A minibinder against a phospholipid N-methyltransferase

The target is a phospholipid N-methyltransferase from Balneolaceae, possibly a single domain of the protein: MKNTLTFLKSFATDKDVASITPSSKYCVRKLCEHIDFTTTKTIVEYGGGTGVFTKHFLKQMSPDARLFVFETNDNFYKKLSEIQDERITVFHESVEEIMNLLPEQVVGAVDHVVSGIPFSFFDWEMKIDILGKTQQILRNEGSFLAYQTSGHLKKPLTEVFDNYTTDFCWKNIPPYFIYESVKD

The starting binder is a helical miniprotein of 89 residues: MLSKEERKAQKREYKRQFRAKKAEYRRIIREFRNFDDDEADNYEDLKDKYEEVANELADVATSMIRFYVDNGDFDFDFLEEAYAFFFLQ

The two are predicted to dock like this:
């Protein structure tokens, strides 16, 4: 599994992913309905991509809020790093390293984690590892929000969070599922 | 370890499965493009069907990519088709 994921990261780097159309603003708005930006202080983003969600969060976040972004792709990382905003920190690292990279005072205090990484490709152990770390960094009543083209998150979310809800962005091409799990 | 002949046969079968599921997936997306809103009579049935087909397509794509890693067969056209579901969302 780790060798397959390493290959995909290398393969993605060799492809021109910079020409990929960003997520639709319908899907971005629908996910953001789950976030109260007037009270949110810390967002963590897994897989910032071309920055569609990233820029939307920065536009709505309060001046004292913080955004931490994890992105492994060199081209996406470079583009995200060009954002001129003091509230964002972009890590050129896998989400697997999140416990080594987030500031200590942020762990257990994150309001929302938002993810566009492809969980359908990960094996069970990898899904549980990422989601377990996600639960650890969230504050009580904080939530994990994920947009996916498949339902492979349902069982892992049940295992780690013991809850999830599903919403569906049928107007997006391709259509996306939005999953939300809340830390008790 | 699979023989050379067995690897060729498995590769053909994965391509067949992937292409069949992709065709079904595309038909469902075309049906969604004809929707005016999510209150259409068949919305819930189509959503359920989309989820089923999307899950199956992702499973086949995952199997295809893992086959490459395990066997060292490198077919960029084959991998590009499978890759789209994992990293171009």
């Amino acid at each position: 599994m780790k060798n397959t994921l390493t290959f995909l990261k290398s393969f993605a780097t060799d492809k021109d992913v910079a020409s990929i159309t960003p997520s639709s603003k319908y899907c971005v708005r629908k996910l953001c309905e789950h976030i109260d930006f007037t009270t949110t202080k810390t967002i963590v983003e897994y897989g910032g991509g071309t920055g569609v969600f990233t820029k939307h969060f920065l536009k709505q976040m309060s001046p004292d809020a913080r955004l931490f972004v994890f992105e492994t792709n060199d081209n996406f990382y470079k583009k995200l790093s060009e954002i001129q905003d003091e509230r964002i920190t972009v890590f050129h690292e896998s989400v697997e390293e999140i416990m080594n990279l987030l500031p200590e005072q942020v762990v257990g205090a994150v309001d929302h984690v938002v993810s566009g990484i492809p969980f359908s490709f990960f094996d069970w152990e990898m899904k549980i590892d990422i989601l377990g770390k996600t639960q650890q960094i969230l504050r009580n009543e904080g939530s994990f929000l994920a947009y996916q083209t498949s339902g492979h998150l349902k069982k892992p979310l049940t295992e780690v969070f013991d809850n999830y809800t599903t919403d569906f962005c049928w107007k997006n091409i391709p259509p996306y599922f939005i999953y939300e799990s809340v830390k008790d | 370890m699979l023989s050379k002949e067995e690897r060729k046969a498995q590769k053909r079968e994965y391509k067949r499965q992937f292409r069949a599921k992709k065709a079904e997936y595309r038909r469902i997306i075309r049906e969604f493009r004809n929707f005016d809103d999510d209150e259409a009579d068949n919305y819930e049935d189509l959503k359920d069907k989309y989820e089923e087909v999307a899950n199956e397509l992702a499973d086949v794509a995952t199997s295809m990519i893992r086959f490459y890693v395990d066997n060292g067969d490198f077919d960029f056209d084959f991998l590009e088709e499978a890759y789209a579901f994992f990293f171009l969302q």

The site is long and rich in aromatic side chains. At one end, the target's Phe168, Trp170, Pro175 and Phe177 meet the binder's first two helices and the loop between them. In the middle, the target's Gly151, His152 and Lys154 offer polar partners to the second helix. At the other end, the target's Phe121 and its N-terminal helix, bearing Thr4, Phe7, Leu8 and Phe11, face the second and third helices.

All structures and effects on binding described here come from computation, not experiment. Each round mutates the template, meaning the best binder so far, and is judged against it.

With Tyr43 to Phe, predicted binding improves. Either ring, projecting from the second helix, lies against the target's Phe168 and Trp170, so the likely benefit is the removal of a hydroxyl that has no evident partner on this aromatic surface. Distant contacts also shift, with the binder's Arg66 reaching the target's Thr4 and the binder's tail loosening. Phe43 enters the template.

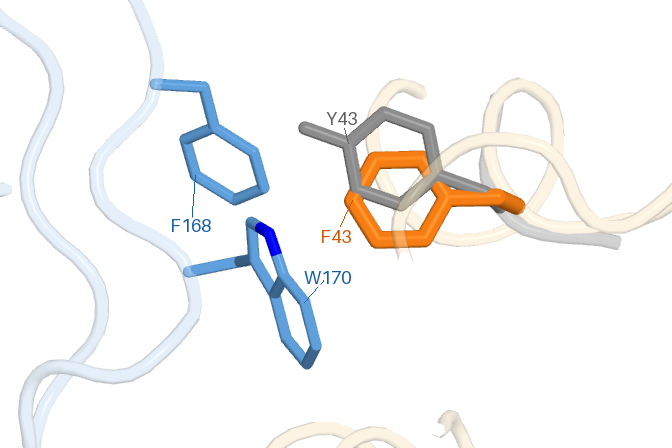
Tyr43 to Phe beside the target's Phe168 and Trp170, with the old side chain in gray, the new one in orange and target residues in blue. Only one of the repeated predictions is pictured each time, with dashes for its possible hydrogen bonds; the text goes by what most predictions agree on, which may be fewer bonds.

Arg66 to Tyr, together with Phe87 to Gly, is predicted to be about binding-neutral. In the second helix, tyrosine keeps the arginine's contact with the target's Thr4 but loses its hydrogen bond to the Phe121 backbone. In the tail, glycine gives up the ring's packing against the target's Pro118. A new hydrogen bond from the binder's Thr62 to the target's Ser120 backbone may compensate. The template is unchanged.

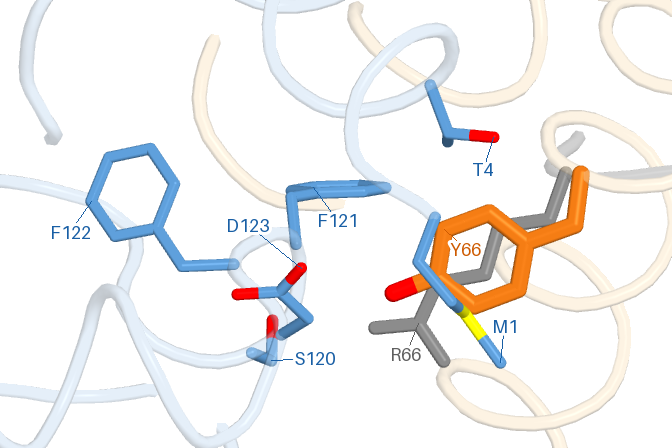
Arg66 to Tyr, with the target's Thr4, Ser120, Phe121 and nearby residues.

For Asp59 to Met, the predicted outcome is a large loss of affinity. The aspartate, midway along the second helix, forms a hydrogen bond with the target's His152, and methionine is a poor substitute for a carboxylate in that role. The variant cannot be placed reliably on the target, so the lost bond is a plausible cause only. Asp59 stays.

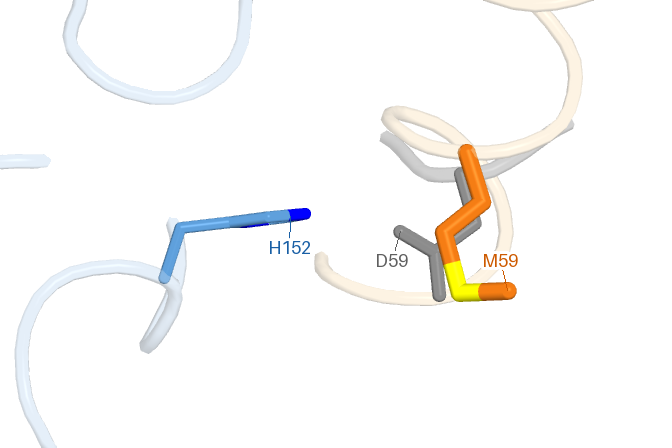
Asp59 to Met beside the target's His152.

With Arg33 to Glu and Asn55 to Asp, predicted binding weakens sharply, and no trustworthy complex emerges. Arg33 only grazes the target's Ile173, whereas Asn55 lies against His152 and bonds to the backbone of Gly151. Aspartate has the shape of asparagine but cannot donate a hydrogen bond, which would matter opposite a backbone carbonyl. The charge reversal at position 33 may also contribute, and both mutations are dropped.

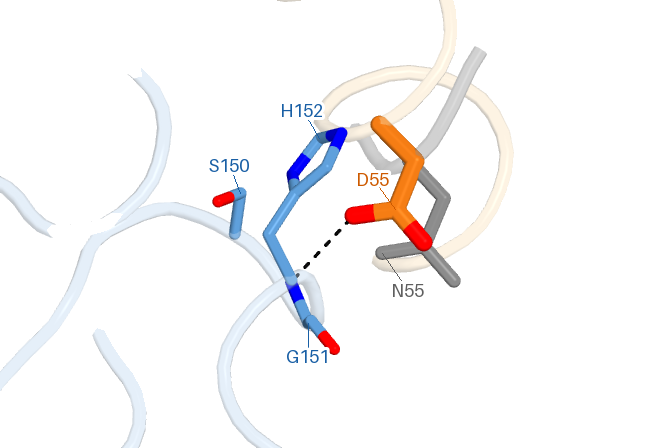
Asn55 to Asp, with the target's Ser150, Gly151 and His152.

Tyr50 to Lys, paired with Ile65 to Glu, is a heavy loss for modelled binding. In the template, Tyr50 rests on the target's Phe168, Pro175 and Phe177 and bonds to the Pro175 backbone, while Ile65, farther along the same helix, touches the target's Phe121. Both mutations bring charge to nonpolar surfaces, and either might explain why the variant finds no convincing position. Neither is kept.

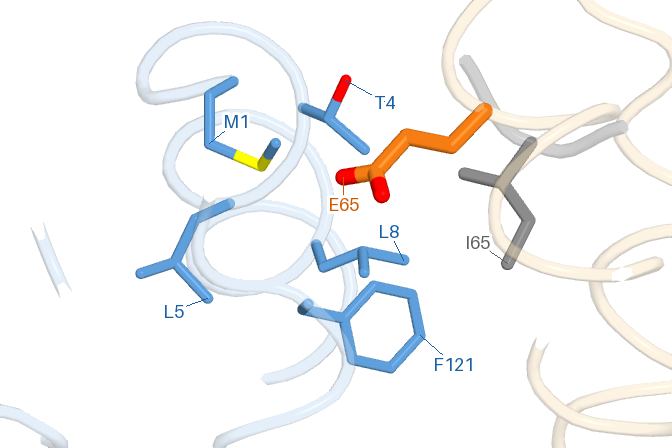
Ile65 to Glu, with the variant laid onto the earlier design's pose near the target's Thr4, Leu8 and Phe121.

For Glu51 to His, the prediction is a steep fall in affinity. The glutamate, in the second helix, forms a salt bridge with the target's Lys154 and leans on Phe177. Histidine has no negative charge to offer the lysine, which probably accounts for the result, although the variant's placement is too uncertain to show new contacts. Glu51 remains.

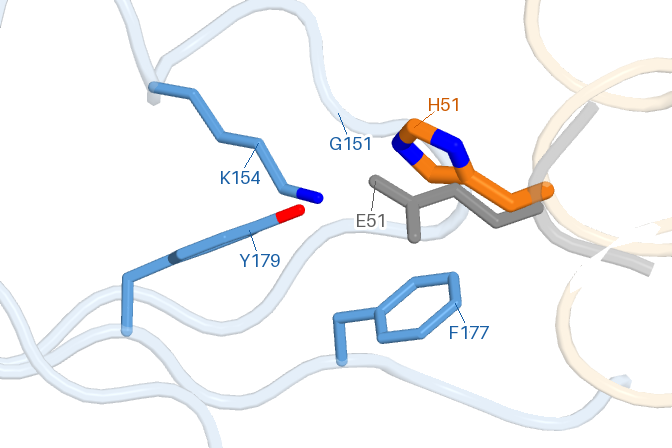
Glu51 to His, with the target's Gly151, Lys154, Phe177 and Tyr179.

With Phe32 to His and Glu51 to Tyr, predicted binding weakens greatly, again without a reliable complex. Phe32 reaches from the first helix to the target's Phe168, Trp170 and Pro175, where histidine would supply a smaller, more polar ring. Tyrosine at position 51, like histidine before it, removes the charge facing the target's Lys154. That alone may suffice, so the cost of His32 is unknown. The template stands.

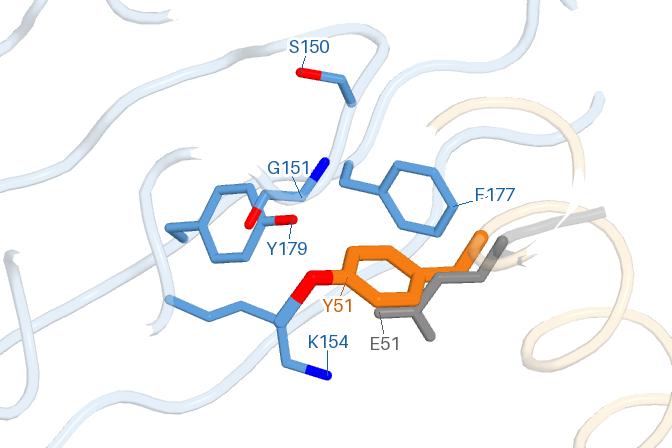
Glu51 to Tyr among the target's Gly151, Lys154, Phe177 and neighboring residues.

Phe35 to Met, combined with Phe43 to Lys, is a predicted loss for binding. Both original rings touch the target's Trp170, and Phe43 also covers Phe168, but neither replacement holds a lasting contact. The region rearranges, with the binder's Asp37 forming a salt bridge to the target's Lys171 and its Ala40 meeting Trp170. These gains apparently fall short of replacing the aromatic packing, and the pair is discarded.

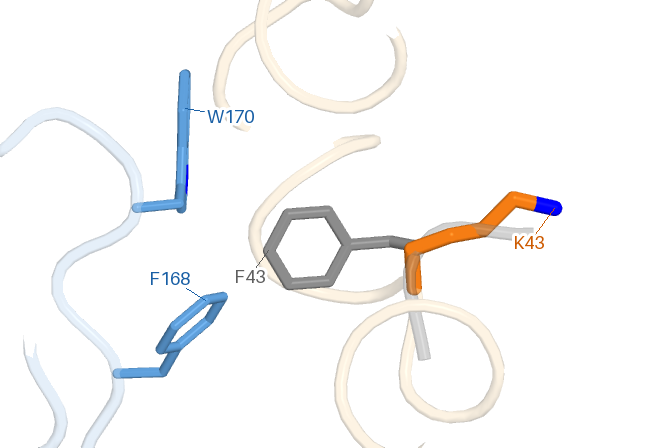
Phe43 to Lys beside the target's Phe168 and Trp170.

For Thr62 to Asp, the computed outcome is a major loss of affinity. Threonine, in the second helix, sits against the target's Phe121. Aspartate is similar in size but trades a methyl and a hydroxyl for a carboxylate, which is presumably costly to bury beside a phenyl ring. No dependable structure is obtained, and Thr62 is retained.

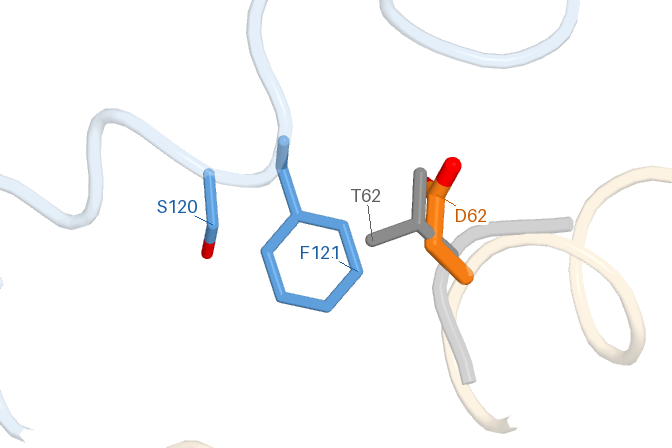
Thr62 to Asp near the target's Ser120 and Phe121.

With Asp37 to Tyr and Lys47 to Tyr, modelled binding becomes much weaker. Tyr47 meets the same target rings as the lysine, Phe168 and Phe177. Tyr37, in the loop, settles on the target's Trp170, which the aspartate only brushes, but the binder's Phe35, Asp38 and Phe43 all lose contact with that tryptophan. The added bulk seems to displace an arrangement that already fits. Neither tyrosine is adopted.

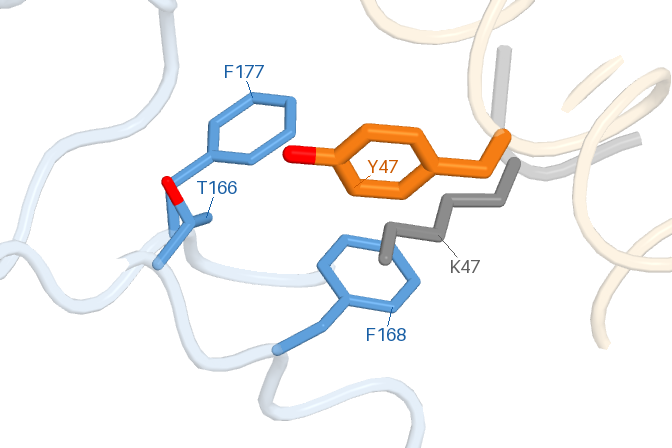
Lys47 to Tyr, with the target's Thr166, Phe168 and Phe177.

Phe85 to Ile, together with Gln89 to Lys, is a predicted gain for binding. Phe85, in the third helix, has no persistent target partner, and isoleucine only skims the target's Pro174. The terminal lysine lightly touches the target's Ile20, Thr21 and Pro22, where glutamine lightly touches Thr21 and Pro174. The binder's Thr62 and Arg66 actually lose contacts, so the interface offers no clear explanation. Both mutations join the template.

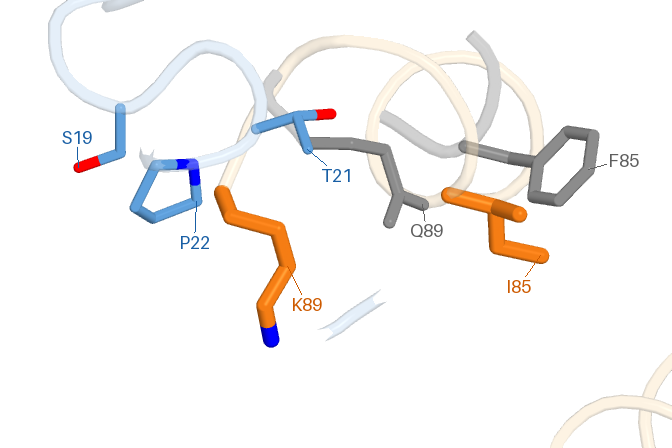
Gln89 to Lys and Phe85 to Ile, with the old binder laid onto the new pose and the target's Ser19, Thr21 and Pro22 drawn.

For Arg30 to Glu with Leu88 to Pro, the prediction is little change in affinity. Position 30 makes no lasting target contact with either charge. In the tail, leucine touches the target's Val17 and Ile20, while proline moves to Pro174 and the binder's Phe87 picks up the target's Ala18 and Ser19. The tail appears able to exchange one set of contacts for another. The template is left as it is.

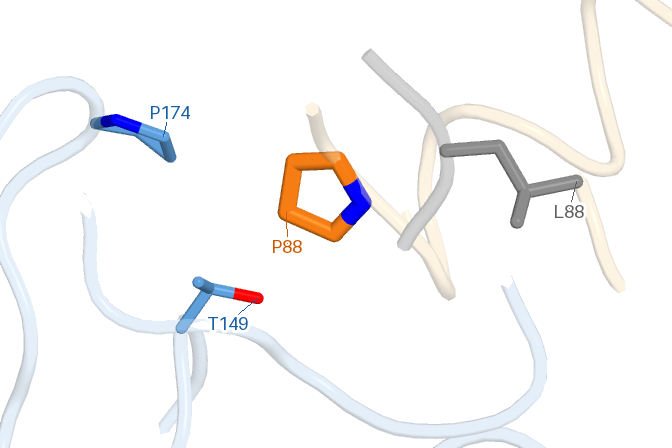
Leu88 to Pro, with the old binder laid onto the new pose beside the target's Thr149 and Pro174.

With Phe32 to Tyr and Lys89 to Arg, predicted binding weakens severely. Tyr32 keeps the target's Phe168 and Trp170 but loses Pro175. Arg89 finds new target partners, lying against Gly49 and Phe76 and forming a salt bridge with Glu71. A hydroxyl may fit poorly at position 32, or the relocated tail may be strained; the pair cannot distinguish these. Despite the new salt bridge, both mutations are set aside.

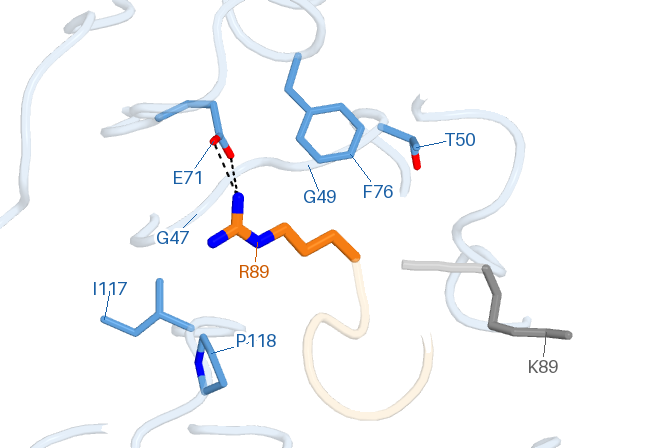
Lys89 to Arg, with the old binder laid onto the new pose among target residues including Gly49, Glu71 and Phe76.

Val69 to Ile, paired with Phe76 to Gln, is a large gain for predicted binding. Valine, late in the second helix, touches the target's Phe7, and the longer isoleucine reaches Thr4 as well. In the third helix, glutamine keeps the old ring's contact with the target's Phe11. The binder's Thr62 regains the target's Phe121, while its Glu80 and Tyr83 reach the target's Thr13 and Lys9. Closer seating on the N-terminal helix is a reasonable reading, though neither mutation can be credited alone. Both are carried forward.

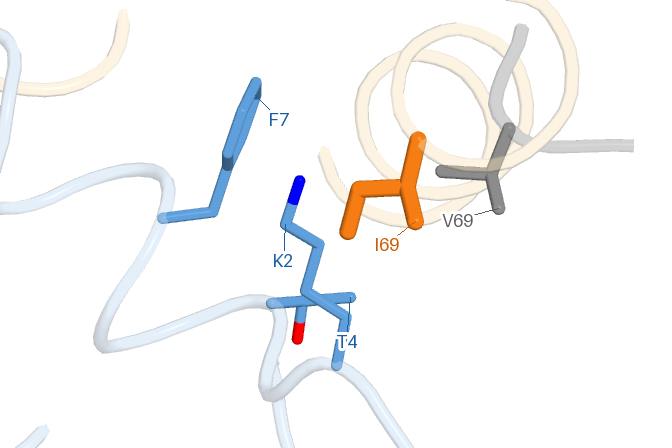
Val69 to Ile, with the target's Lys2, Thr4 and Phe7.

For Phe35 to Trp with Gln76 to Val, the predicted outcome is a large drop in affinity. Each new side chain keeps its target partner, Trp170 and Phe11 respectively. The binder's Asp38, Thr62 and Glu80, however, lose the target's Trp170, Phe121 and Thr13, even as the tail gains contacts. The larger indole may crowd the loop, or valine may suit the third helix less well than glutamine. The pair is not kept.

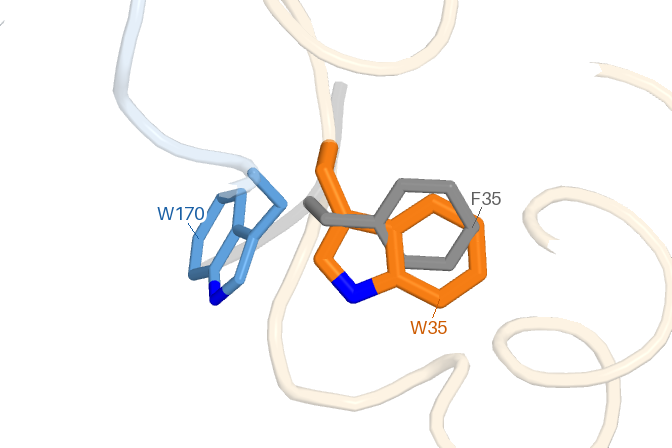
Phe35 to Trp beside the target's Trp170.

The best design carries Phe43, Ile69, Gln76, Ile85 and Lys89, and is predicted to bind far better than the starting binder: MLSKEERKAQKREYKRQFRAKKAEYRRIIREFRNFDDDEADNFEDLKDKYEEVANELADVATSMIRFYIDNGDFDQDFLEEAYAIFFLK

Its interface is modelled with confidence. Here the binder's Lys89 forms a salt bridge with the target's Asp16, and its Leu88 nestles among the target's Cys27, Phe53, Tyr147 and Tyr176, although the tail's partners vary from round to round.

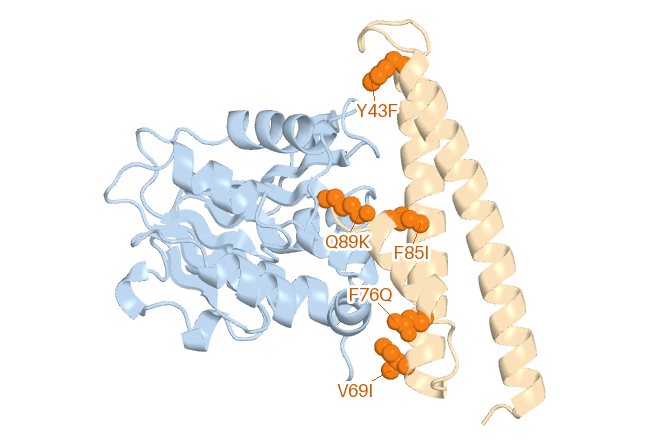
The final complex, with the target in pale blue, the binder in pale orange and side chains that differ from the start as orange spheres.

The predictions favor a binder that matches each part of this site. Around the target's Phe168, Trp170 and Pro175, they favor phenylalanines at binder positions 32, 35 and 43, with tyrosine at 50, although only position 43 is tested alone. In the polar middle, they favor Glu51 opposite the target's Lys154, Asp59 opposite His152 and, less certainly, Asn55 at the Gly151 backbone. Against the target's Phe121 and N-terminal helix, they favor uncharged Thr62 and Ile65, with Ile69 and Gln76 taken as a pair. Ile85 and Lys89 are likewise favored together, while positions 30, 66, 87 and 88 appear more tolerant. The changes to avoid are removing the acidic partners of Lys154 and His152, placing a carboxylate against Phe121 and, on the evidence of paired mutations, stripping or crowding the rings around Trp170.